The target is a TerB family tellurite resistance protein from Bacteroidales.

Target sequence: MKVNFDKTFKDCFGNEVVNDKTGKATNIAESLCMVIFNLNSMGGVPLPPDKKYALHKICQKIACSPGEVELTTEEGTLLKEIAAEAYSCGAYGQVADIIENNV

Starting binder sequence: STKQMVMAFNAEAHAIIDDLHRELEKMKKAGAGQEAKAKVVEKYEKKLLKLFMKVYRELKKEGDSEMIMHLEIPHKQASKEAEYHLREA

Predicted structure:
Amino acid sequence: MKVNFDKTFKDCFGNEVVNDKTGKATNIAESLCMVIFNLNSMGGVPLPPDKKYALHKICQKIACSPGEVELTTEEGTLLKEIAAEAYSCGAYGQVADIIENNV
Amino acid sequence: STKQMVMAFNAEAHAIIDDLHRELEKMKKAGAGQEAKAKVVEKYEKKLLKLFMKVYRELKKEGDSEMIMHLEIPHKQASKEAEYHLREA
Repeated sequence: MKVNFDKTFKDCFGNEVVNDKTGKATNIAESLCMVIFNLNSMGGVPLPPDKKYALHKICQKIACSPGEVELTTEEGTLLKEIAAEAYSCGAYGQVADIIENNV
Repeated sequence: STKQMVMAFNAEAHAIIDDLHRELEKMKKAGAGQEAKAKVVEKYEKKLLKLFMKVYRELKKEGDSEMIMHLEIPHKQASKEAEYHLREA
């Protein structure tokens, strides 16, 4: 499936979420890459090496693609699981909607 | 940079949790009781919280709310991992 994460987070009123320090809108692809890059466990369970490597490859695809990335169904499911653990309700929903809208 | 502070925290938090895991494994082999293990986990969780607060205060001074989120995520993950190791010990 083709998915485009190069979008900005919105608040509950549809306004862009802005980084207080830089004044720039918070980019979903950049946020996801930061989450994935620093991930050591899920649900408290340490990640096995093969899953860490799979996540590294997903992170590389998102970081290196200006726009759409090609994801397998398994990769899309894994990203939704990561987002569910890492993000609040509104941020998770926006990530999940991006993934589901391309299915 | 604020990104470098968060990355350093993640590495240090991981090291703290690794130390906790090794200590709990030694206690398991020695037949330590669950209350003794829980007190060790509390010690490491306090150490983790102290490290978190140090970086959090710096990020708050910088006004970097995005990096505060990226600090909070690994702190929460490390806390859950500590509780997992307690259950498995």

All structures here are computed, as is each verdict on whether a change strengthens, weakens or preserves binding; none is measured.

## Variant 1: M7F

M7F, in the binder's first helix, is favored by the calculation. The methionine rests against target F37 alone, whereas the phenylalanine also reaches M34 and N38. A broad, rigid ring probably covers this largely nonpolar patch of target helix better than a slender, flexible chain. The change is carried forward.

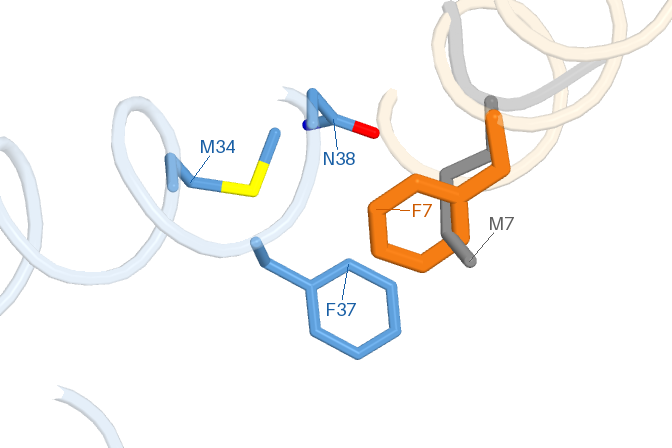
M7F beside target M34, F37 and N38, with the old side chain gray, the new one orange and the target's residues blue. Each close-up shows one of several predicted models, with close polar atoms joined by dashes; the text goes by what most predictions agree on, which may be fewer bonds.

## Variant 2: E66Q

E66Q, in the third helix, reduces predicted binding relative to the best design so far and is dropped. Binder E66 only grazes target N19 and T26, yet with glutamine the complex cannot be modelled reliably. The two side chains are nearly the same size, so the charge may matter, although these faint contacts do not show why.

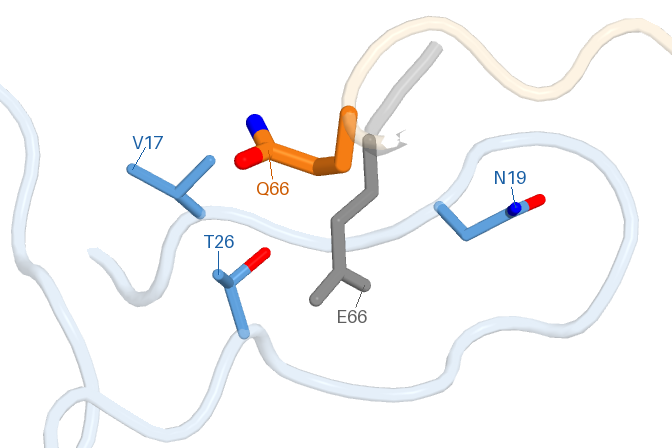
E66Q with target V17, N19 and T26.

## Variant 3: H14N and A78S

Together, H14N in the first helix and A78S in the third are strongly disfavored by the calculation. Binder H14 brushes target N40, A78 has no lasting contact, and the variant's placement is uncertain. Both new residues are poorer helix formers than those they replace, a possible cost that cannot be assigned to either alone.

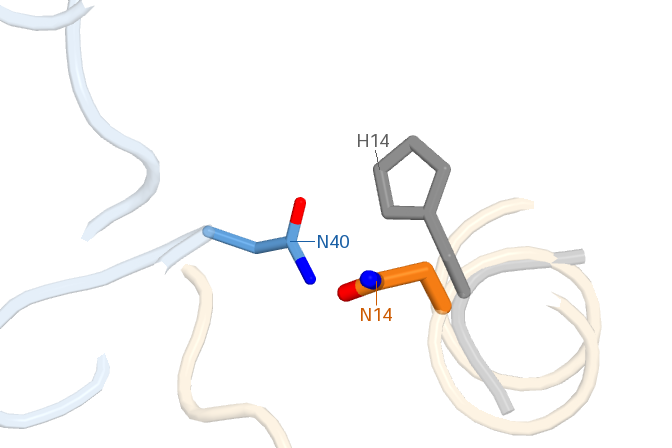
H14N near target N40, with the variant laid onto the earlier design's pose.

## Variant 4: N10L

N10L, in the first helix, is predicted to destabilize the complex greatly. Binder N10 lies against target N38 and hydrogen bonds to its backbone and to N40. Leucine has similar bulk but cannot make these bonds, and no dependable binding arrangement emerges. This spot appears to need a polar partner, since covering a backbone group without satisfying it is costly.

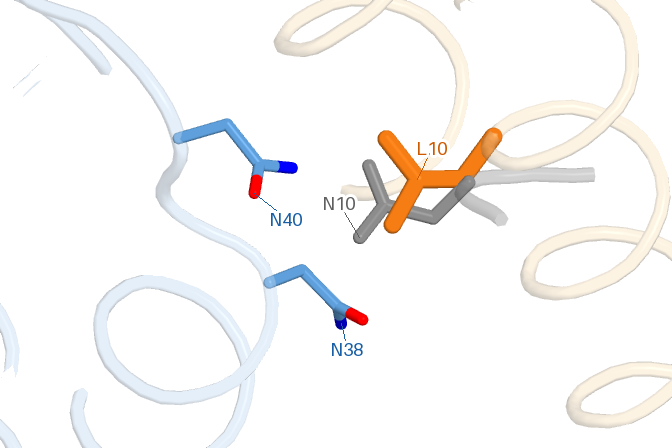
N10L with target N38 and N40.

## Variant 5: E81N

With E81N, in the third helix, predicted binding is sharply reduced. The glutamate leans on P46 in a target loop, while the asparagine variant has no well-defined position on the target. Asparagine is shorter, uncharged and less suited to a helix, so lost reach is only one possible explanation.

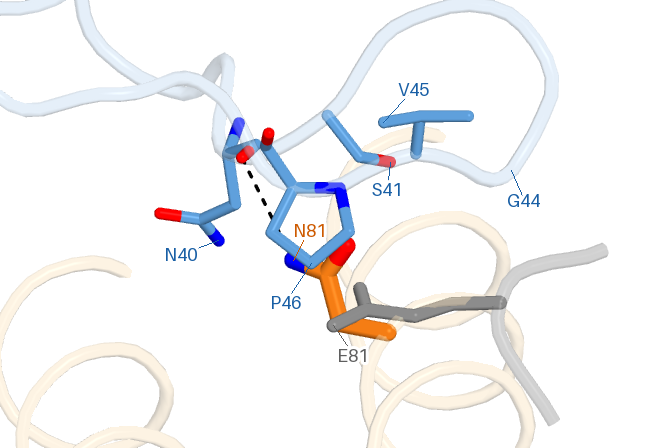
E81N with target N40, S41, G44, V45 and P46.

## Variant 6: S79A

S79A, also in the third helix, is predicted to be neutral. Neither serine nor alanine keeps a contact with the target, so removing the hydroxyl takes nothing evident from the interface. The best design so far retains S79.

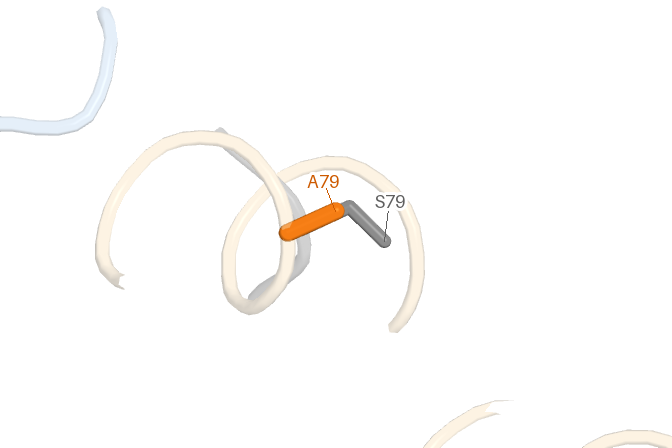
S79A, with no target residue close enough to be drawn.

## Variant 7: Y84Q

Y84Q, late in the third helix, is expected to hurt considerably. The tyrosine spreads across target G44, V45 and P46, whereas the glutamine variant cannot be placed with confidence. An aromatic ring offers a flat face to glycine backbone and to proline, and a flexible amide is probably a poor substitute.

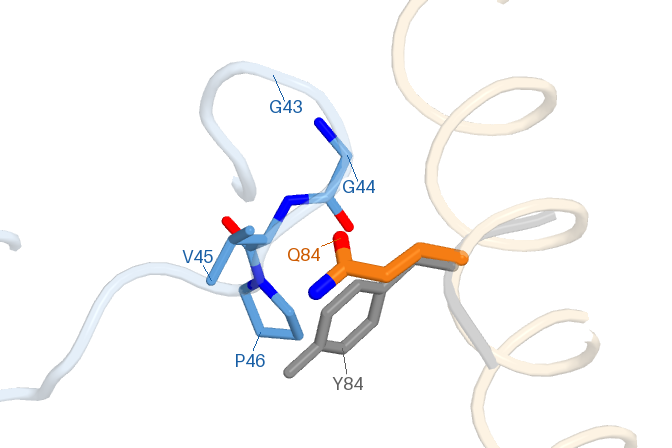
Y84Q with target G43, G44, V45 and P46, superimposed on the earlier design's pose.

## Variant 8: H14N and A36D

The pairing of H14N with A36D, in the second helix, is predicted to be deleterious. Binder H14 has only its light touch on target N40, A36 has no regular partner, and the new complex is too uncertain to interpret. Both pairs containing H14N fare worse, which casts suspicion on it without isolating its effect.

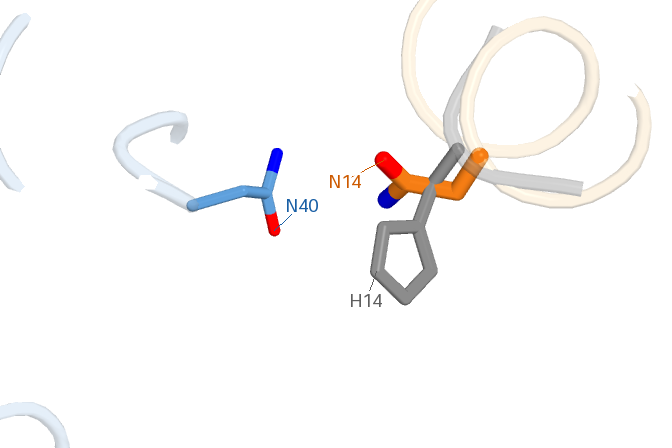
H14N beside target N40.

## Variant 9: S65T

S65T, at the start of the third helix, leaves predicted binding essentially unchanged. The serine hydrogen bonds to target D20, which the threonine merely skims. That bond seems to contribute little, as is common where water can take over as partner. S65 stays.

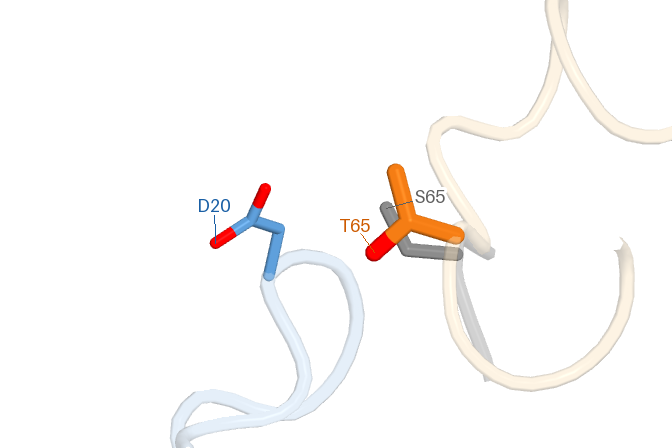
S65T beside target D20.

## Variant 10: G63W and Y84F

Combining G63W, in the loop before the third helix, with Y84F is predicted to be highly deleterious. Binder G63 makes a backbone-to-backbone hydrogen bond with target K21, and Y84 covers target G44 through P46; the variant yields no trustworthy geometry. Tryptophan may strain or crowd the loop, or the tyrosine hydroxyl may matter, and the pair cannot separate these possibilities.

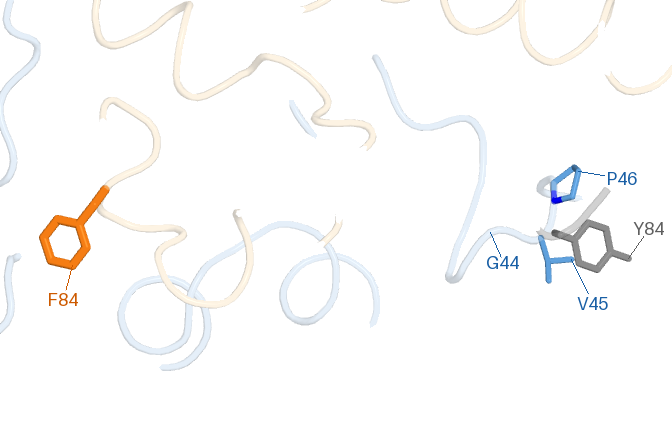
Y84F with target G44, V45 and P46, laid onto the earlier design's pose.

## Variant 11: H14M

H14M is expected neither to help nor to hurt. Methionine settles against target N40, which histidine hardly reaches, but the closer contact brings no evident gain. Histidine thus appears replaceable here, though the change is not kept.

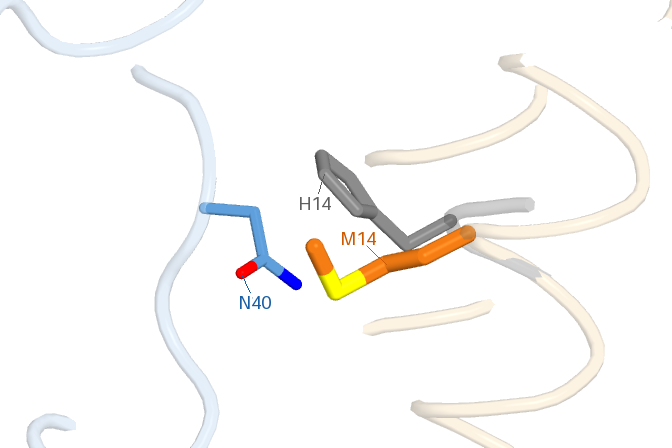
H14M beside target N40.

## Variant 12: A11W and P74G

Together, A11W in the first helix and P74G in the third are strongly favored by the calculation. Neither position holds a steady contact with the target before or after, and the differences appear elsewhere. Binder Q77 gains hydrogen bonds to the backbone of target N38 and N40 and nestles against L39. Meanwhile binder N10 loses its bond to target N40, and binder E81 leaves target P46.

Removing a proline may let the third helix relax toward the target loop, and the large tryptophan may alter how the helices sit together. Either could reposition Q77, so the credit belongs to the pair. Both changes join M7F in the best design so far.

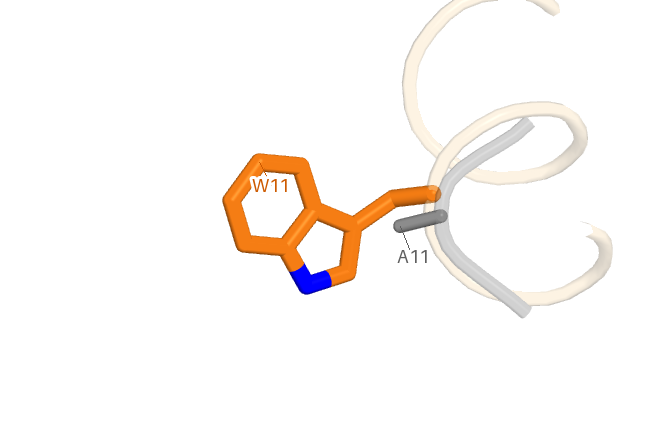
A11W, with no target residue near enough to be shown.

## Variant 13: E81Q

Predicted binding is about the same with E81Q, which is not adopted. Binder E81 now sits against target S41 and G44 and hydrogen bonds to S41. Glutamine keeps the packing without the bond, while binder S65 gains hydrogen bonds to target N19 and D20, and binder E66 meets N19. Charge seems dispensable here, unless those gains mask its loss. The contrast with E81N suggests that length or helix preference matters more, although that change is made in an earlier design.

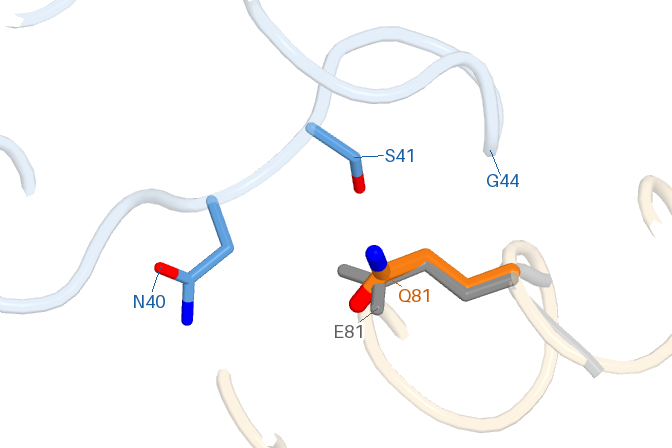
E81Q with target N40, S41 and G44.

## Variant 14: K76T and E81V

K76T with E81V, both in the third helix, is predicted to destabilize the complex. Threonine gives up the lysine's faint contact with target E85, and valine meets target G44 and P46 but not S41. Binder Q77 also loses its bond to the target N38 backbone and its packing against N40, and binder K80 parts from target G43. Two beta-branched residues, which helices accommodate poorly, may disturb the fit of this whole stretch.

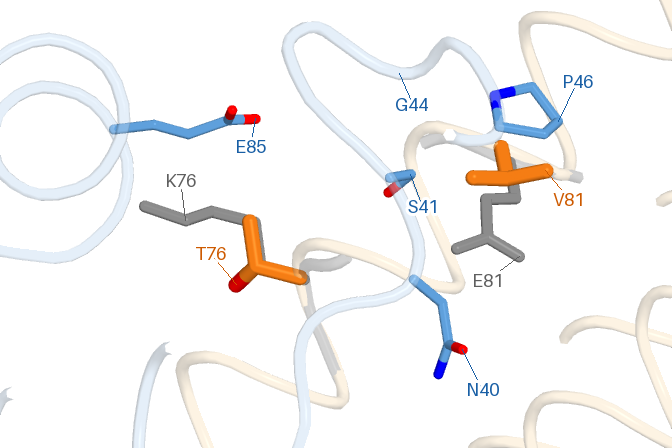
E81V and K76T with target N40, S41, G44, P46 and E85.

## Variant 15: G63Q

The calculation is indifferent to the loop change G63Q. The glycine's backbone bond to target K21 gives way to glancing contacts with N19 and K21. Neither that bond nor glycine itself seems essential, but G63 remains in the best design so far.

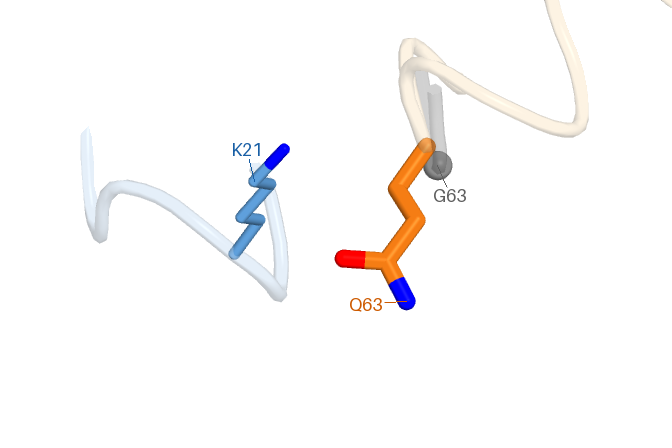
G63Q beside target K21.

## Variant 16: M67D and E81L

M67D and E81L, both in the third helix, greatly reduce predicted binding. Binder M67 lies against target M34, which aspartate scarcely reaches. Leucine contacts target S41, V45 and P46 but lacks the glutamate's hydrogen bond. Binder Q77 loses its bond to the target N38 backbone, and binder K80 and Y84 lose target G43 and G44, respectively. Target E30 gains a salt bridge with binder K3 but also comes near the like-charged binder E66. A carboxylate probably suits the nonpolar M34 poorly, though either change could drive the rearrangement.

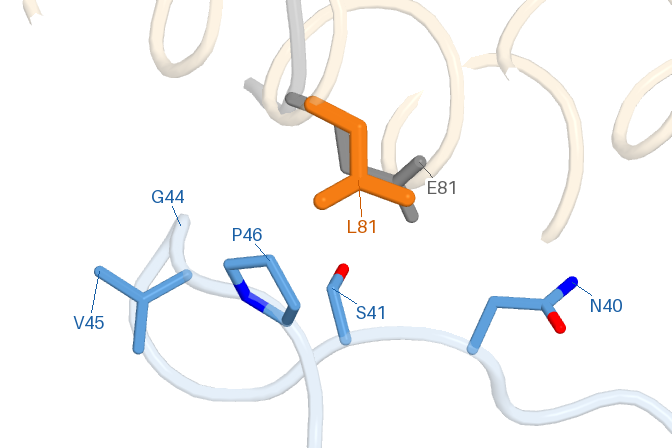
E81L with target N40, S41, G44, V45 and P46.

## Variant 17: D64P and E66N

D64P in the loop and E66N just beyond it are expected to hurt substantially. Proline replaces the aspartate's hydrogen bond to target N19 with a marginal contact, and asparagine fails to keep the glutamate's contact with target T26. Proline may also restrict the loop's shape. Both changes remove a negative charge, echoing E66Q, but their separate costs are unknown.

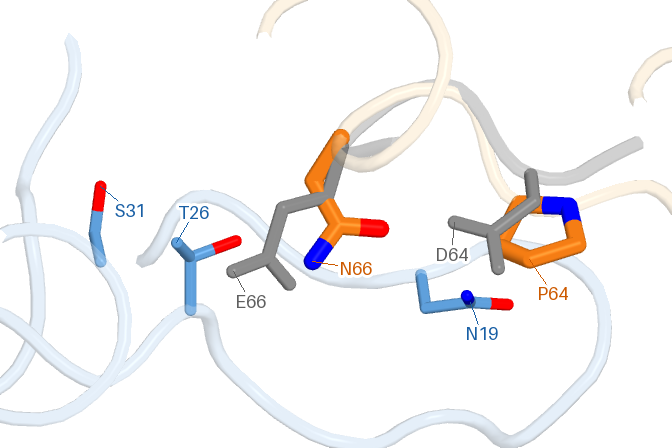
E66N and D64P with target N19, T26 and S31.

## Variant 18: H70Y and Q77K

H70Y with Q77K, along the third helix, is heavily disfavored by the calculation. Binder H70 fits against target S31 and M34, while Q77 hydrogen bonds to the backbone of target N38, N40 and S41. The variant has no reliably modelled interface. Glutamine's amide both donates and accepts hydrogen bonds, whereas lysine's amine only donates, so this network probably suffers; the larger tyrosine could also crowd its site.

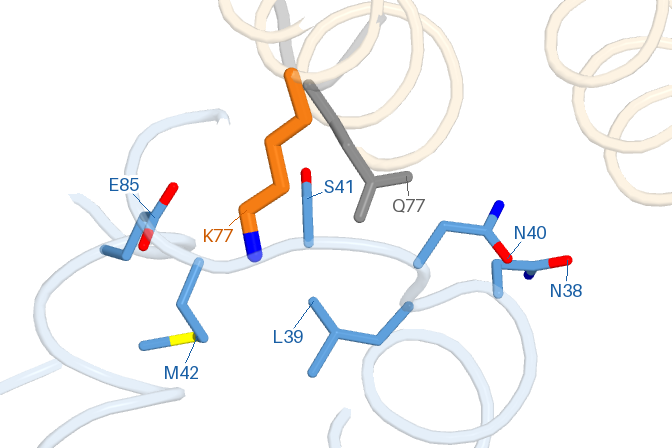
Q77K with target N38 through M42 and E85, superimposed on the earlier design's pose.

## Variant 19: F7Y

F7Y, in the first helix, is predicted to be neutral and is not retained. Tyrosine covers target M34, F37 and N38 just as phenylalanine does, and binder M69 picks up a contact with target Y87. The ring appears to be what counts, with the hydroxyl simply tolerated.

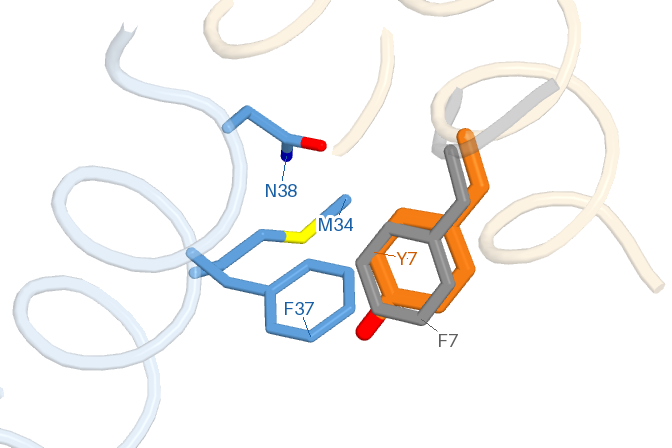
F7Y with target M34, F37 and N38.

## The resulting design

The best design overall carries M7F, A11W and P74G. Its predicted binding is much improved over the start, and its interface is modelled with confidence.

Final binder sequence: STKQMVFAFNWEAHAIIDDLHRELEKMKKAGAGQEAKAKVVEKYEKKLLKLFMKVYRELKKEGDSEMIMHLEIGHKQASKEAEYHLREA

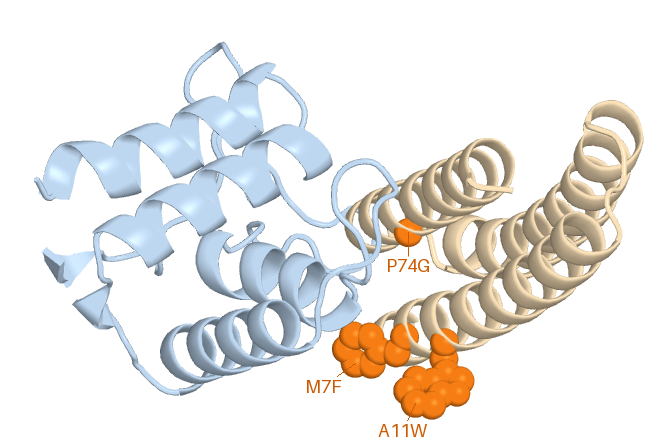
The final complex, with the target pale blue, the binder pale orange and the side chains that differ from the start as orange spheres.

## What the target wants

The predictions favor an aromatic ring at binder position 7, against target M34, F37 and N38, with binder V6, M67 and H70 adding cover around M34. Beside this patch they favor amides: binder N10 bonding to target N38, and binder Q77 to the backbone of target N38, N40 and S41. The Q77 network arrives with W11 and G74 together, so positions without direct contacts deserve attention too.

Along the target loop from S41 to P46, the preferred binder residues are glutamate or glutamine at 81 and tyrosine at 84, with binder K80 forming a salt bridge to target E85 nearby. Near target N19 and T26, the calculations favor keeping the binder's acidic D64 and E66. Binder positions 14, 63, 65 and 79 each tolerate a substitution without gain.

The clearest things to avoid, because single changes reduce predicted binding, are leucine at 10, glutamine at 66 or 84, and asparagine at 81. Paired changes also argue, less directly, against a charge at 67, a branched nonpolar residue at 81 and lysine in place of Q77.